# Designing an antibody against UPF0342 protein GX532_01655

Our target is GX532_01655, a UPF0342 protein from Bacillota. The site we are looking at is mostly helical, with hydrophobic residues set among glutamates, glutamines and lysines. Our binder is an antibody Fv, numbered sequentially along each chain.

Target sequence: MIYDQAHKLARAIRASSEYRDLKAAQKQLEKNEESQKVLHDFQAKQFEIQTLQMLGQEVSLEKKEEFEKMSEVLQFHPTVQDYLQAEYRMIKIMGDIQKIITDALGLDRFEVEE

Starting antibody: VH: QVQLQQSDAELVKPGASVKISCKASGYYFDGDSVHWAKQKPEQGLEWIGYIRFYDGKTKYNEKFKGKATLTADKSSSTAYMQLNSLTSEDSAVYFCKRSSTPHWGQGTTLTVSS VL: DIQMTQSPASLSVSVGETVTITCRASENIDDELAWYQQKQGKSPQLLVYAADKLMDGVPSRFSGSGSGTQYSLKINSLQSEDFGSYYCQHYDGGIRTFGGGTRLEIK

The two are predicted to dock like this:
């Protein structure tokens, strides 16, 4: 029933080029500990910034400069860039699927806040 | 990968202004910036300045203050460079580069001719 | 304002030779230096950052060295695909300064 269709959807996602690209990028990233640290530090700072924005708080000049500095380091780590790109494409697909479901159910107006 | 697409070549008259665009595709984040550089035929690269998407912060090479104005539209991930009071000395190829990737735009050729 | 002086301005060499390009900063830049390669009609490509660290995929025949105000890019056993222009670049925060460039011609 509903769960049979969910399993079919999961198989389709797993067969996608977006999923294959993400797994390939993960494998390349696993080969380089420096790049793993760069990714981890970047994502931690990104999460901090996003959390402040979700709380409606201003991001200080100091945090903007820290994030800019970490962002500049990414140019030297192409495996981190590949991972972030692949992750973004997967997040976009998952968001598109969620939107299809919420539109069909008429639930999207509960997502409008702020 | 991440691709930077610059606007098409321009042929303009002395004294006019021109606005060159640089659209980033793929993953984008607030800490990213776009740098601009100028290259005249058979000459080297000159850094013009940069703009941070996050808040529009700019820095300029002193040589280009008053000549170039950098703006950005973060919703479309597009940076712009306006060049004012054009002379034949402004005829060059202009490049953009995201701070977070090693990749440059393809270049926009500007020809200033009477 | 930091000035970057790059030499030589041009160089003609044969495949298999070793080439050294130098870049001098007007003051100490603490290894905040990159080297770019630019082939004719193409955008610049990053080779070296932090004075001596190679980008992934750059052949090991390329090496960067130096400190303080004096920096070099060395190409061992030059290959035909190495011809083009080379630029050093100082980077500090959001500021960038290029050297004058070196045109490498291969016979």
């Amino acid at each position: 029933m509903i769960y049979d269709q969910a399993h079919k959807l999961a198989r389709a996602i797993r067969a996608s080029s977006e999923y294959r690209d993400l797994k390939a990028a993960q494998k390349q990233l696993e080969k380089n500990e420096e790049s793993q640290k760069v990714l981890h530090d970047f994502q931690a700072k990104q999460f901090e910034i996003q959390t402040l924005q979700m709380l409606g708080q201003e991001v200080s000049l100091e945090k903007k400069e820290e994030f800019e500095k970490m962002s500049e380091v990414l140019q030297f780590h192409p495996t981190v860039q590949d991972y972030l790109q692949a992750e973004y494409r997967m997040i976009k697909i998952m968001g598109d699927i969620q939107k299809i479901i919420t539109d069909a159910l008429g639930l999207d107006r509960f997502e409008v806040e702020e | 990968q991440v691709q930077l697409q610059q606007s098409d070549a321009e042929l303009v008259k002395p004294g006019a202004s021109v606005k060159i665009s640089c659209k980033a595709s793929g993953y984008y984040f607030d800490g990213d910036s776009v740098h601009w550089a100028k290259q005249k035929p058979e000459q080297g690269l000159e850094w013009i300045g940069y703009i941070r998407f996050y808040d529009g912060k700019t820095k300029y090479n002193e040589k280009f203050k008053g000549k170039a104005t950098l703006t950005a539209d973060k919703s479309s991930s597009t940076a712009y460079m306006q060049l004012n009071s054009l002379t034949s000395e402004d005829s060059a190829v202009y490049f953009c580069k995201r701070s977070s990737t090693p990749h440059w735009g393809q270049g926009t050729t500007l020809t200033v001719s009477s | 304002d930091i000035q970057m002086t790059q030499s030589p301005a041009s160089l003609s060499v044969s495949v298999g030779e070793t080439v050294t390009i130098t870049c001098r900063a007007s003051e100490n830049i603490d290894d905040e230096l990159a080297w770019y390669q630019q082939k004719q009609g193409k955008s610049p490509q990053l080779l070296v950052y932090a004075a001596d660290k190679l980008m992934d995929g750059v052949p090991s025949r390329f090496s960067g060295s130096g400190s303080g105000t004096q920096y070099s890019l060395k190409i061992n056993s030059l290959q035909s695909e190495d011809f083009g222009s080379y630029y050093c670049q100082h980077y500090d925060g959001g500021i960038r300064t290029f050297g004058g460039g070196t045109r490498l011609e291969i016979k």

At the outset, heavy-chain F29 rests against target F42, F67, S71 and L74. Heavy-chain S33, Y50 and R52 converge on target E68, while CDR-H3 meets target Q75 and Q81. The light chain gathers L46, Y49, M55 and Y91 around target F76.

All the structures and binding effects here come from calculation rather than experiment. We compare each design with the parent, meaning the best design up to that point.

## 1. Heavy-chain G26D+G31Y+T101L

We begin with heavy-chain G26D+G31Y+T101L, which outperforms the starting antibody in silico. The clearest change is at CDR-H1 position 31. Glycine only grazes the target, whereas tyrosine lies against target K64 and F67 and makes a backbone hydrogen bond to target S71. An aromatic ring suits both a phenylalanine and the hydrocarbon stem of a lysine. D26 remains peripheral, and L101 meets target Q81 as threonine did. We cannot divide the credit here, and all three substitutions enter the parent.

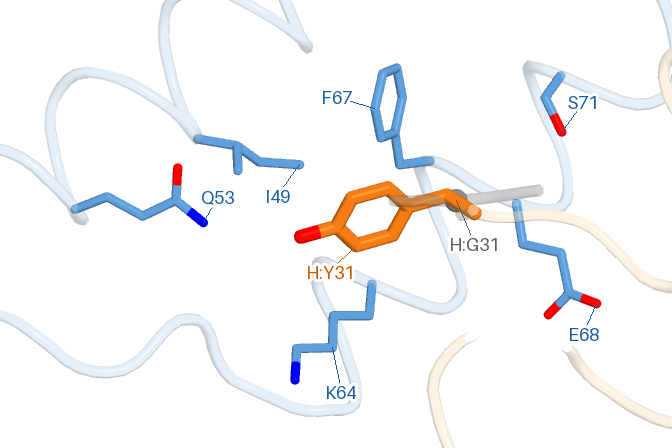
Heavy-chain G31Y beside target K64, F67 and S71, with the old side chain gray, the new one orange and target residues blue. In every panel, a dashed line is a polar contact in that particular model; some don't hold up in repeat predictions, and the text doesn't count them.

## 2. Heavy-chain K97Y+S99N

Heavy-chain K97Y+S99N ranks far worse than the parent. In CDR-H3, K97 donates a hydrogen bond to target Q75, but tyrosine finds no lasting partner. N99 does more than serine, bonding to the backbone of target E68 and touching target E72. Losing the lysine's bond is a plausible cause, although the substitutions are not separated. We keep neither.

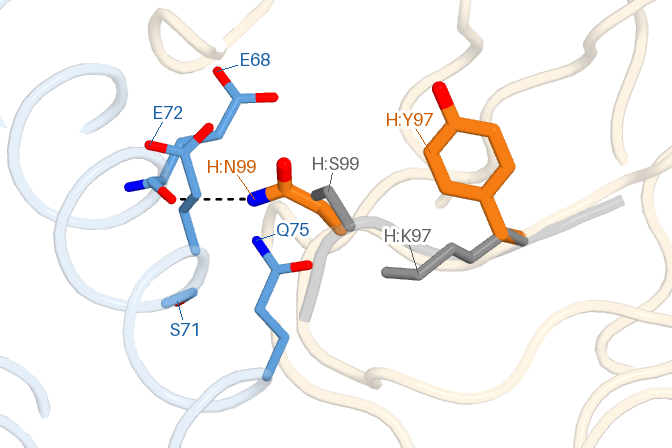
Heavy-chain K97Y+S99N near target E68, E72 and Q75.

## 3. Heavy-chain S33T

Heavy-chain S33T is predicted to bind more weakly. This CDR-H1 serine hydrogen-bonds to target E68, while threonine hardly reaches it. Both carry a hydroxyl, so the added methyl group may be awkward to accommodate here. Serine stays.

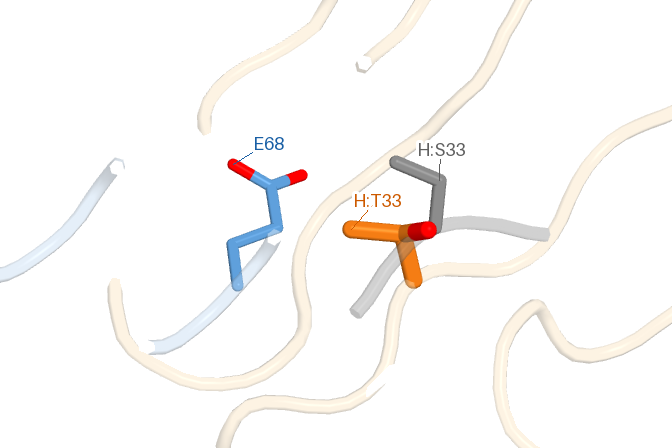
Heavy-chain S33T next to target E68.

## 4. Heavy-chain Y28V+R52H+D55Y

With heavy-chain Y28V+R52H+D55Y, the ranking is essentially unchanged. In this parent, Y28 only brushes target Y88, and valine lets go of it. In CDR-H2, arginine and histidine at 52 both make marginal contact with target E68, and neither residue at 55 holds the target. The pose shifts, with heavy-chain Y27 gaining contacts and F29 losing some, perhaps an even trade. We retain the parent.

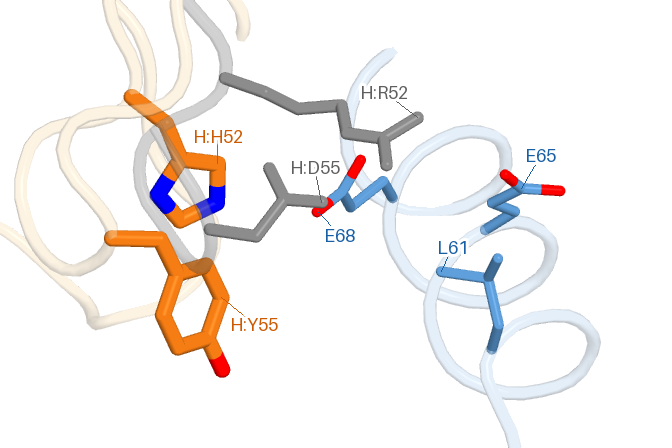
Heavy-chain R52H+D55Y with target L61, E65 and E68.

## 5. Light-chain G93L

Light-chain G93L ranks about level with the parent. The CDR-L3 glycine scarcely meets target E72, while leucine leans on target E68 and K69. Meanwhile, the hydrogen bond from heavy-chain S33 to target E68 disappears. Gain and loss may cancel, and the leucine is not carried forward.

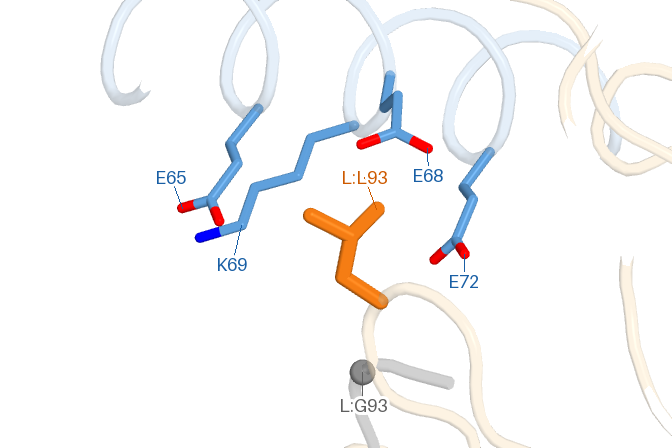
Light-chain G93L beside target E68, K69 and E72.

## 6. Heavy-chain S33Y and light-chain Y49M

Combining heavy-chain S33Y with light-chain Y49M is predicted to destabilize the complex severely. Tyrosine at 33 presses on target E68 in place of serine's hydrogen bond. Methionine at framework position 49 still touches target F76, but without an aromatic ring. The backbone bond between heavy-chain S100 and target Q75 also goes. Crowding at 33 fits the threonine result, though either substitution could be responsible, and both are dropped.

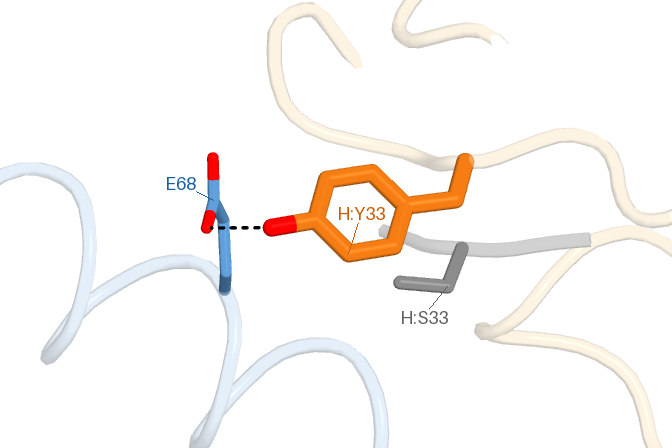
Heavy-chain S33Y next to target E68.

## 7. Heavy-chain Y27D+Y28H and light-chain D56S

Heavy-chain Y27D+Y28H, together with light-chain D56S, underperforms in silico. Y27 lightly touches target Q81 and Q85, and aspartate loses even that. H28 sits more fully against target Y88 than tyrosine did, while light-chain position 56 stays at the fringe of target P78. Heavy-chain F29 loses its contact with target S71. These small changes offer no clear explanation, and the parent stands.

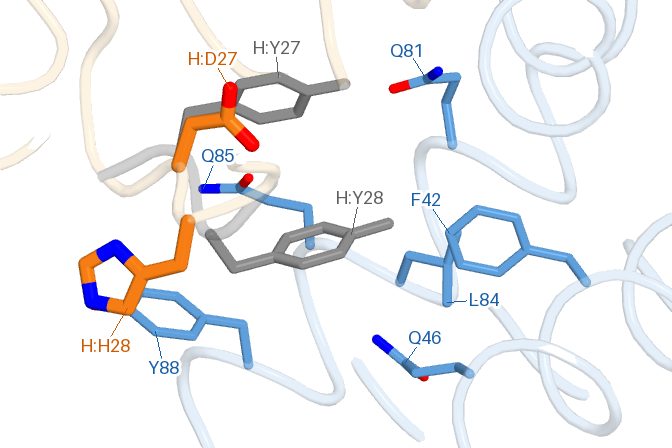
Heavy-chain Y27D+Y28H near target Q81, Q85 and Y88.

## 8. Heavy-chain P102Q and light-chain G93I

Heavy-chain P102Q with light-chain G93I is predicted to bind more tightly. In CDR-H3, proline rests on target Q75, whereas glutamine makes a backbone hydrogen bond to target Q81. Replacing proline frees a backbone NH and relaxes the loop, which may allow this. Light-chain I93 spreads across target E68, K69 and E72, whose hydrocarbon stems can support a nonpolar side chain.

Heavy-chain S33 again loses its bond to target E68, so that bond appears dispensable. Both substitutions join the parent, with their separate shares unknown.

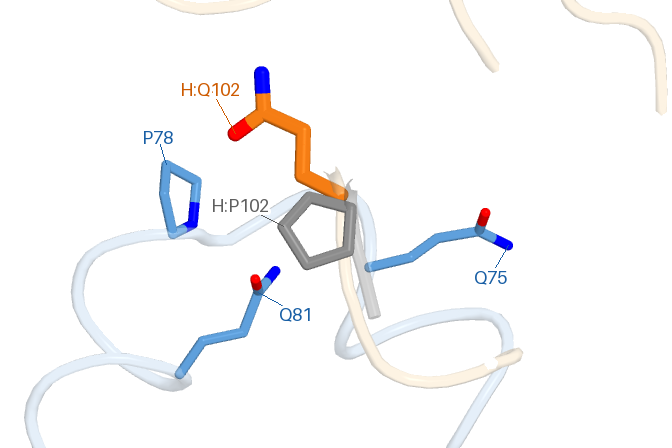
Heavy-chain P102Q with target Q75, P78 and Q81.

## 9. Heavy-chain Y27E+Y31L

Heavy-chain Y27E+Y31L ranks lower than the new parent. Y31 now covers target I49, K64 and F67, and the shorter leucine keeps K64 and F67 but misses I49. At 27, tyrosine's contact with target Q85 gives way to glutamate against target Y88, which heavy-chain Y28 releases. Reduced aromatic coverage at either position could explain the result. Both tyrosines stay.

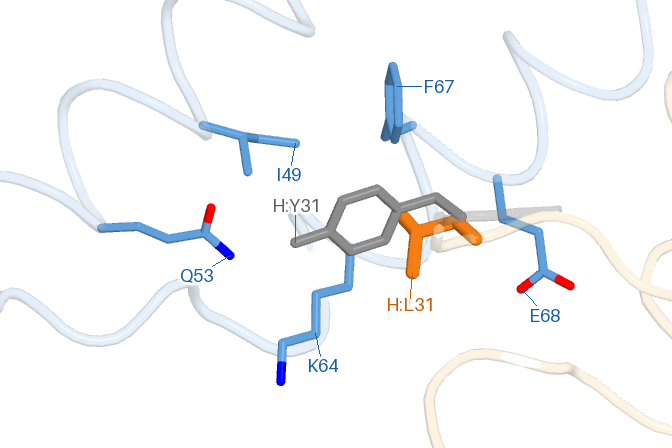
Heavy-chain Y31L beside target I49, K64 and F67.

## 10. Heavy-chain Y54S+Q102P

Heavy-chain Y54S+Q102P is predicted to destabilize the complex. The CDR-H2 tyrosine lies against target K64, which serine no longer holds. The restored proline returns to target Q75 and gives up the backbone bond to target Q81, although heavy-chain S100 picks one up. Heavy-chain D26 also leaves target Y88 and R89. This is consistent with a benefit from Q102, but the missing ring at 54 could equally account for it. We keep the parent.

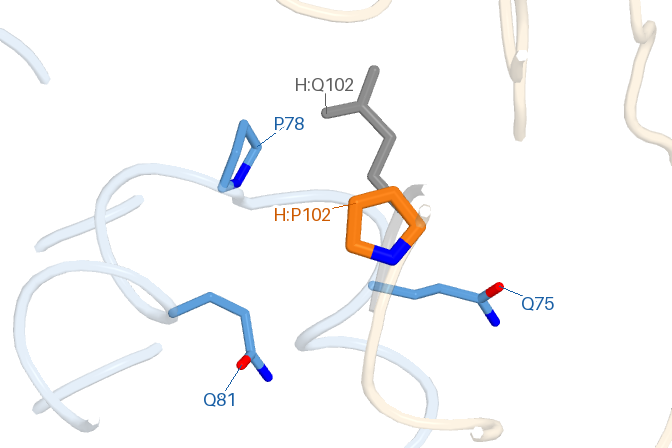
Heavy-chain Q102P near target Q75, P78 and Q81.

## 11. Heavy-chain S100G+L101I and light-chain Y49F

Heavy-chain S100G+L101I plus light-chain Y49F performs much like the parent in silico. Glycine loosens the contacts S100 makes with target S71 and L74 and loses the backbone bond to target Q75. I101 only skims target Q81, where leucine sits firmly. Light-chain F49 keeps a ring against target F76, suggesting the hydroxyl matters little. Gains elsewhere, including a salt bridge from heavy-chain D26 to target K92, may offset the looser CDR-H3. Nothing is carried forward.

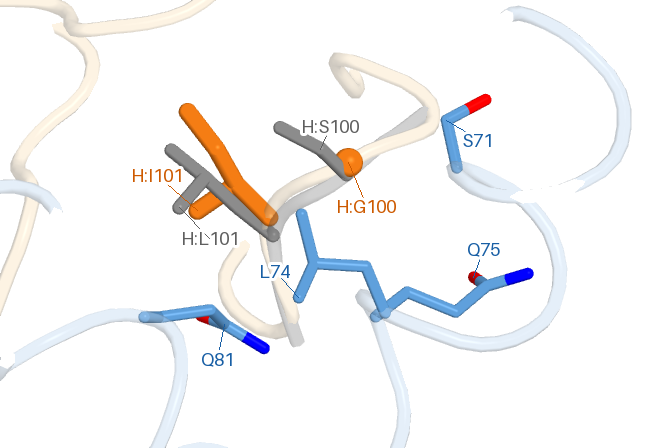
Heavy-chain S100G+L101I with target S71, L74, Q75 and Q81.

## 12. Heavy-chain D26Y+L101T and light-chain Y91M

Heavy-chain D26Y+L101T with light-chain Y91M ranks worse. D26 lies against target Y88 and R89, where its negative charge complements the arginine, while tyrosine meets target Q85 instead. T101 still touches target Q81 and light-chain M91 still touches target F76, but one offers less hydrophobic surface and the other lacks a ring. Any of these changes might contribute, and we adopt none.

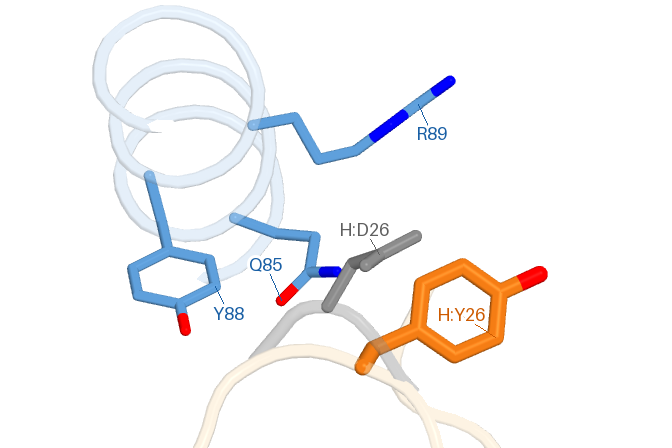
Heavy-chain D26Y beside target Q85, Y88 and R89.

## 13. Light-chain Y49D

Light-chain Y49D is predicted to bind far more weakly. The parent's tyrosine helps enclose target F76, but with aspartate the complex cannot be placed reliably, so we have no new contacts to read. The likely problem is exchanging a broad ring for a short, charged group beside a hydrophobic residue. That fits the tolerance of phenylalanine and the setback of the design containing methionine. Tyrosine remains.

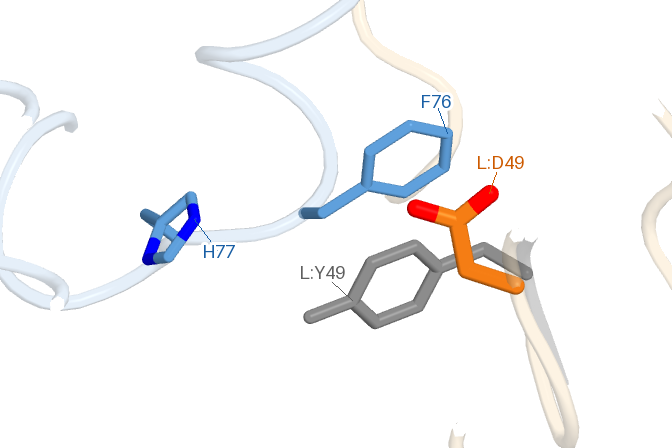
Light-chain Y49D, overlaid on the parent's pose, with target F76 and H77.

## 14. Heavy-chain D26Q and light-chain D56P

Heavy-chain D26Q with light-chain D56P leaves predicted binding about where it was. Glutamine preserves aspartate's contacts with target Y88 and R89 and hydrogen-bonds to the arginine, so a neutral polar residue seems able to serve here. In CDR-L2, aspartate's faint contact with target N32 is replaced by proline against target P78. With no net gain, the parent is unchanged.

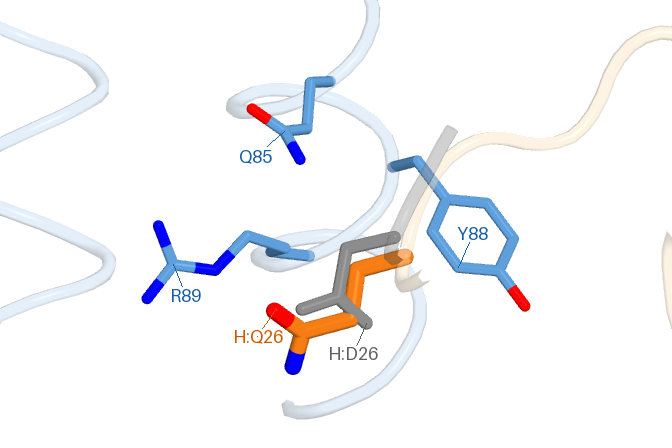
Heavy-chain D26Q near target Q85, Y88 and R89.

## 15. Heavy-chain S99T

Heavy-chain S99T is predicted to stabilize the complex. Serine only hovers near target S71, E72 and Q75, whereas threonine settles against S71 and E72. Next door, heavy-chain S100 gains a backbone hydrogen bond to target Q81. The extra methyl probably fills a small gap, and its branching may steady CDR-H3. Notice that the same exchange ranks lower at heavy-chain 33, so the surroundings matter. T99 enters the parent.

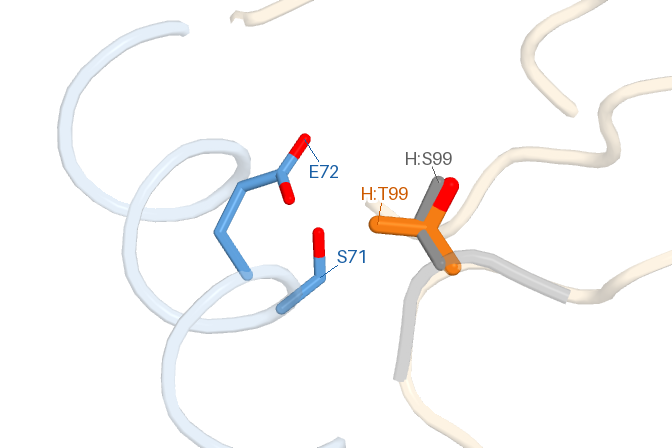
Heavy-chain S99T beside target S71 and E72.

## 16. Heavy-chain Y28F+S100M

Heavy-chain Y28F+S100M underperforms this parent in silico. Y28 rests on target Y88, but phenylalanine does not hold that contact. M100 retains serine's contacts with target S71, L74 and Q75, yet loses the backbone bond to target Q81. A salt bridge from heavy-chain D26 to target R89 also disappears. The missing hydroxyl at 28 or the bulk at 100 may unsettle this edge of the interface, and we keep neither substitution.

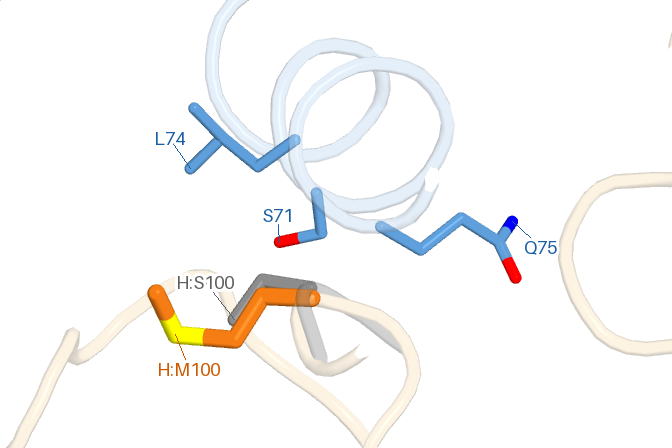
Heavy-chain S100M with target S71, L74 and Q75.

## 17. Heavy-chain L101T

On its own, heavy-chain L101T ranks lower. Both residues touch target Q81, so the visible losses lie elsewhere. In the heavy-chain framework, Q1 and S25 lose backbone bonds to target D82 and Q85, respectively, and V2 leaves target Q81. Leucine's larger nonpolar side chain may help seat these neighbors. This reversal supports a contribution from leucine in design 1, and L101 stays.

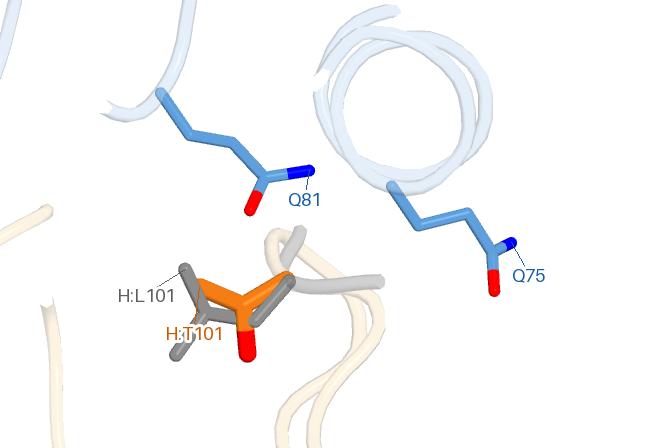
Heavy-chain L101T near target Q75 and Q81.

## 18. Heavy-chain Y27R+Y28E

Heavy-chain Y27R+Y28E is predicted to bind more weakly. The parent's tyrosines lie on target Q81 and Y88, respectively. Arginine at 27 moves over to target Y88, and glutamate at 28 makes no lasting contact. The same framework contacts vanish as in design 17. Charged side chains seem poor replacements for these rings, though their separate effects are unresolved. We keep the parent.

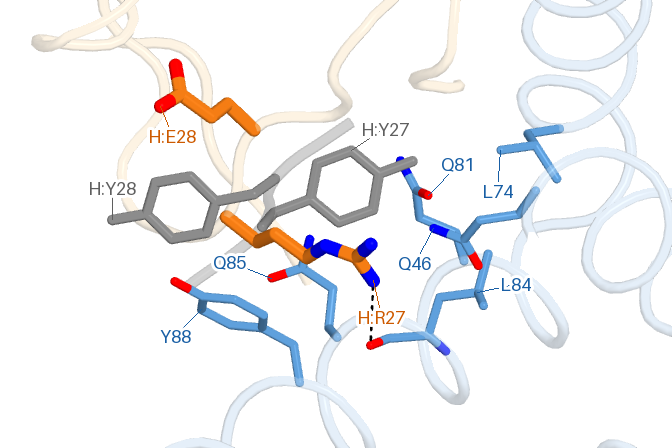
Heavy-chain Y27R+Y28E with target Q81, Q85 and Y88.

## What this target asks of a binder

The best overall is design 15, which carries heavy-chain G26D+G31Y+S99T+T101L+P102Q and light-chain G93I. It ranks far better than the start, and its interface is predicted with confidence.

Final antibody: VH: QVQLQQSDAELVKPGASVKISCKASDYYFDYDSVHWAKQKPEQGLEWIGYIRFYDGKTKYNEKFKGKATLTADKSSSTAYMQLNSLTSEDSAVYFCKRTSLQHWGQGTTLTVSS VL: DIQMTQSPASLSVSVGETVTITCRASENIDDELAWYQQKQGKSPQLLVYAADKLMDGVPSRFSGSGSGTQYSLKINSLQSEDFGSYYCQHYDIGIRTFGGGTRLEIK

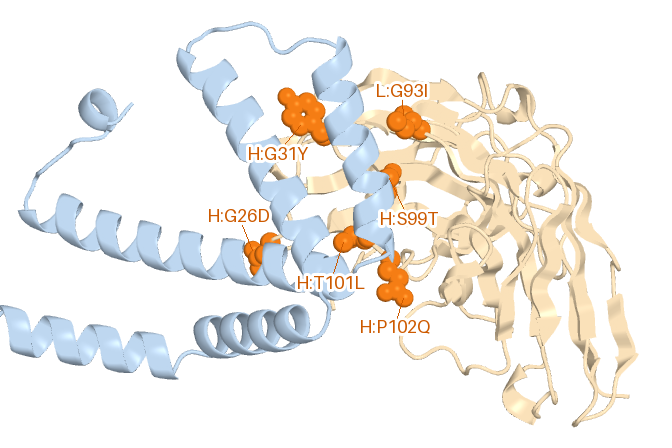
The whole final complex, with the target pale blue, the antibody pale orange and side chains that differ from the start as orange spheres.

The predictions favor aromatic cover for the target's hydrophobic patches. Target F76 calls for a ring at light-chain 49, accompanied by L46, M55 and Y91. Heavy-chain Y31 covers target I49, K64 and F67, while heavy-chain F29, which is never varied, covers target F42, F67, S71 and L74.

In CDR-H3, they favor threonine at 99 against target S71 and E72, and leucine at 101 against target Q81, each supported by a single substitution. K97, S100 and Q102 supply hydrogen bonds to target Q75 and Q81, though the evidence for them comes from combinations. The same caution applies to light-chain I93 against target E68 and K69, and to the heavy-chain tyrosines at 27, 28 and 54.

Around these contacts, the preferred model pairs charges: heavy-chain R52 with target E68, light-chain R96 with target E72, and heavy-chain D26 with target R89, where glutamine also appears acceptable.

Above all, the predictions argue against aspartate at light-chain 49. They also discourage enlarging heavy-chain S33, returning heavy-chain 101 to threonine and, more tentatively, putting a charge at heavy-chain 27 or replacing heavy-chain K97.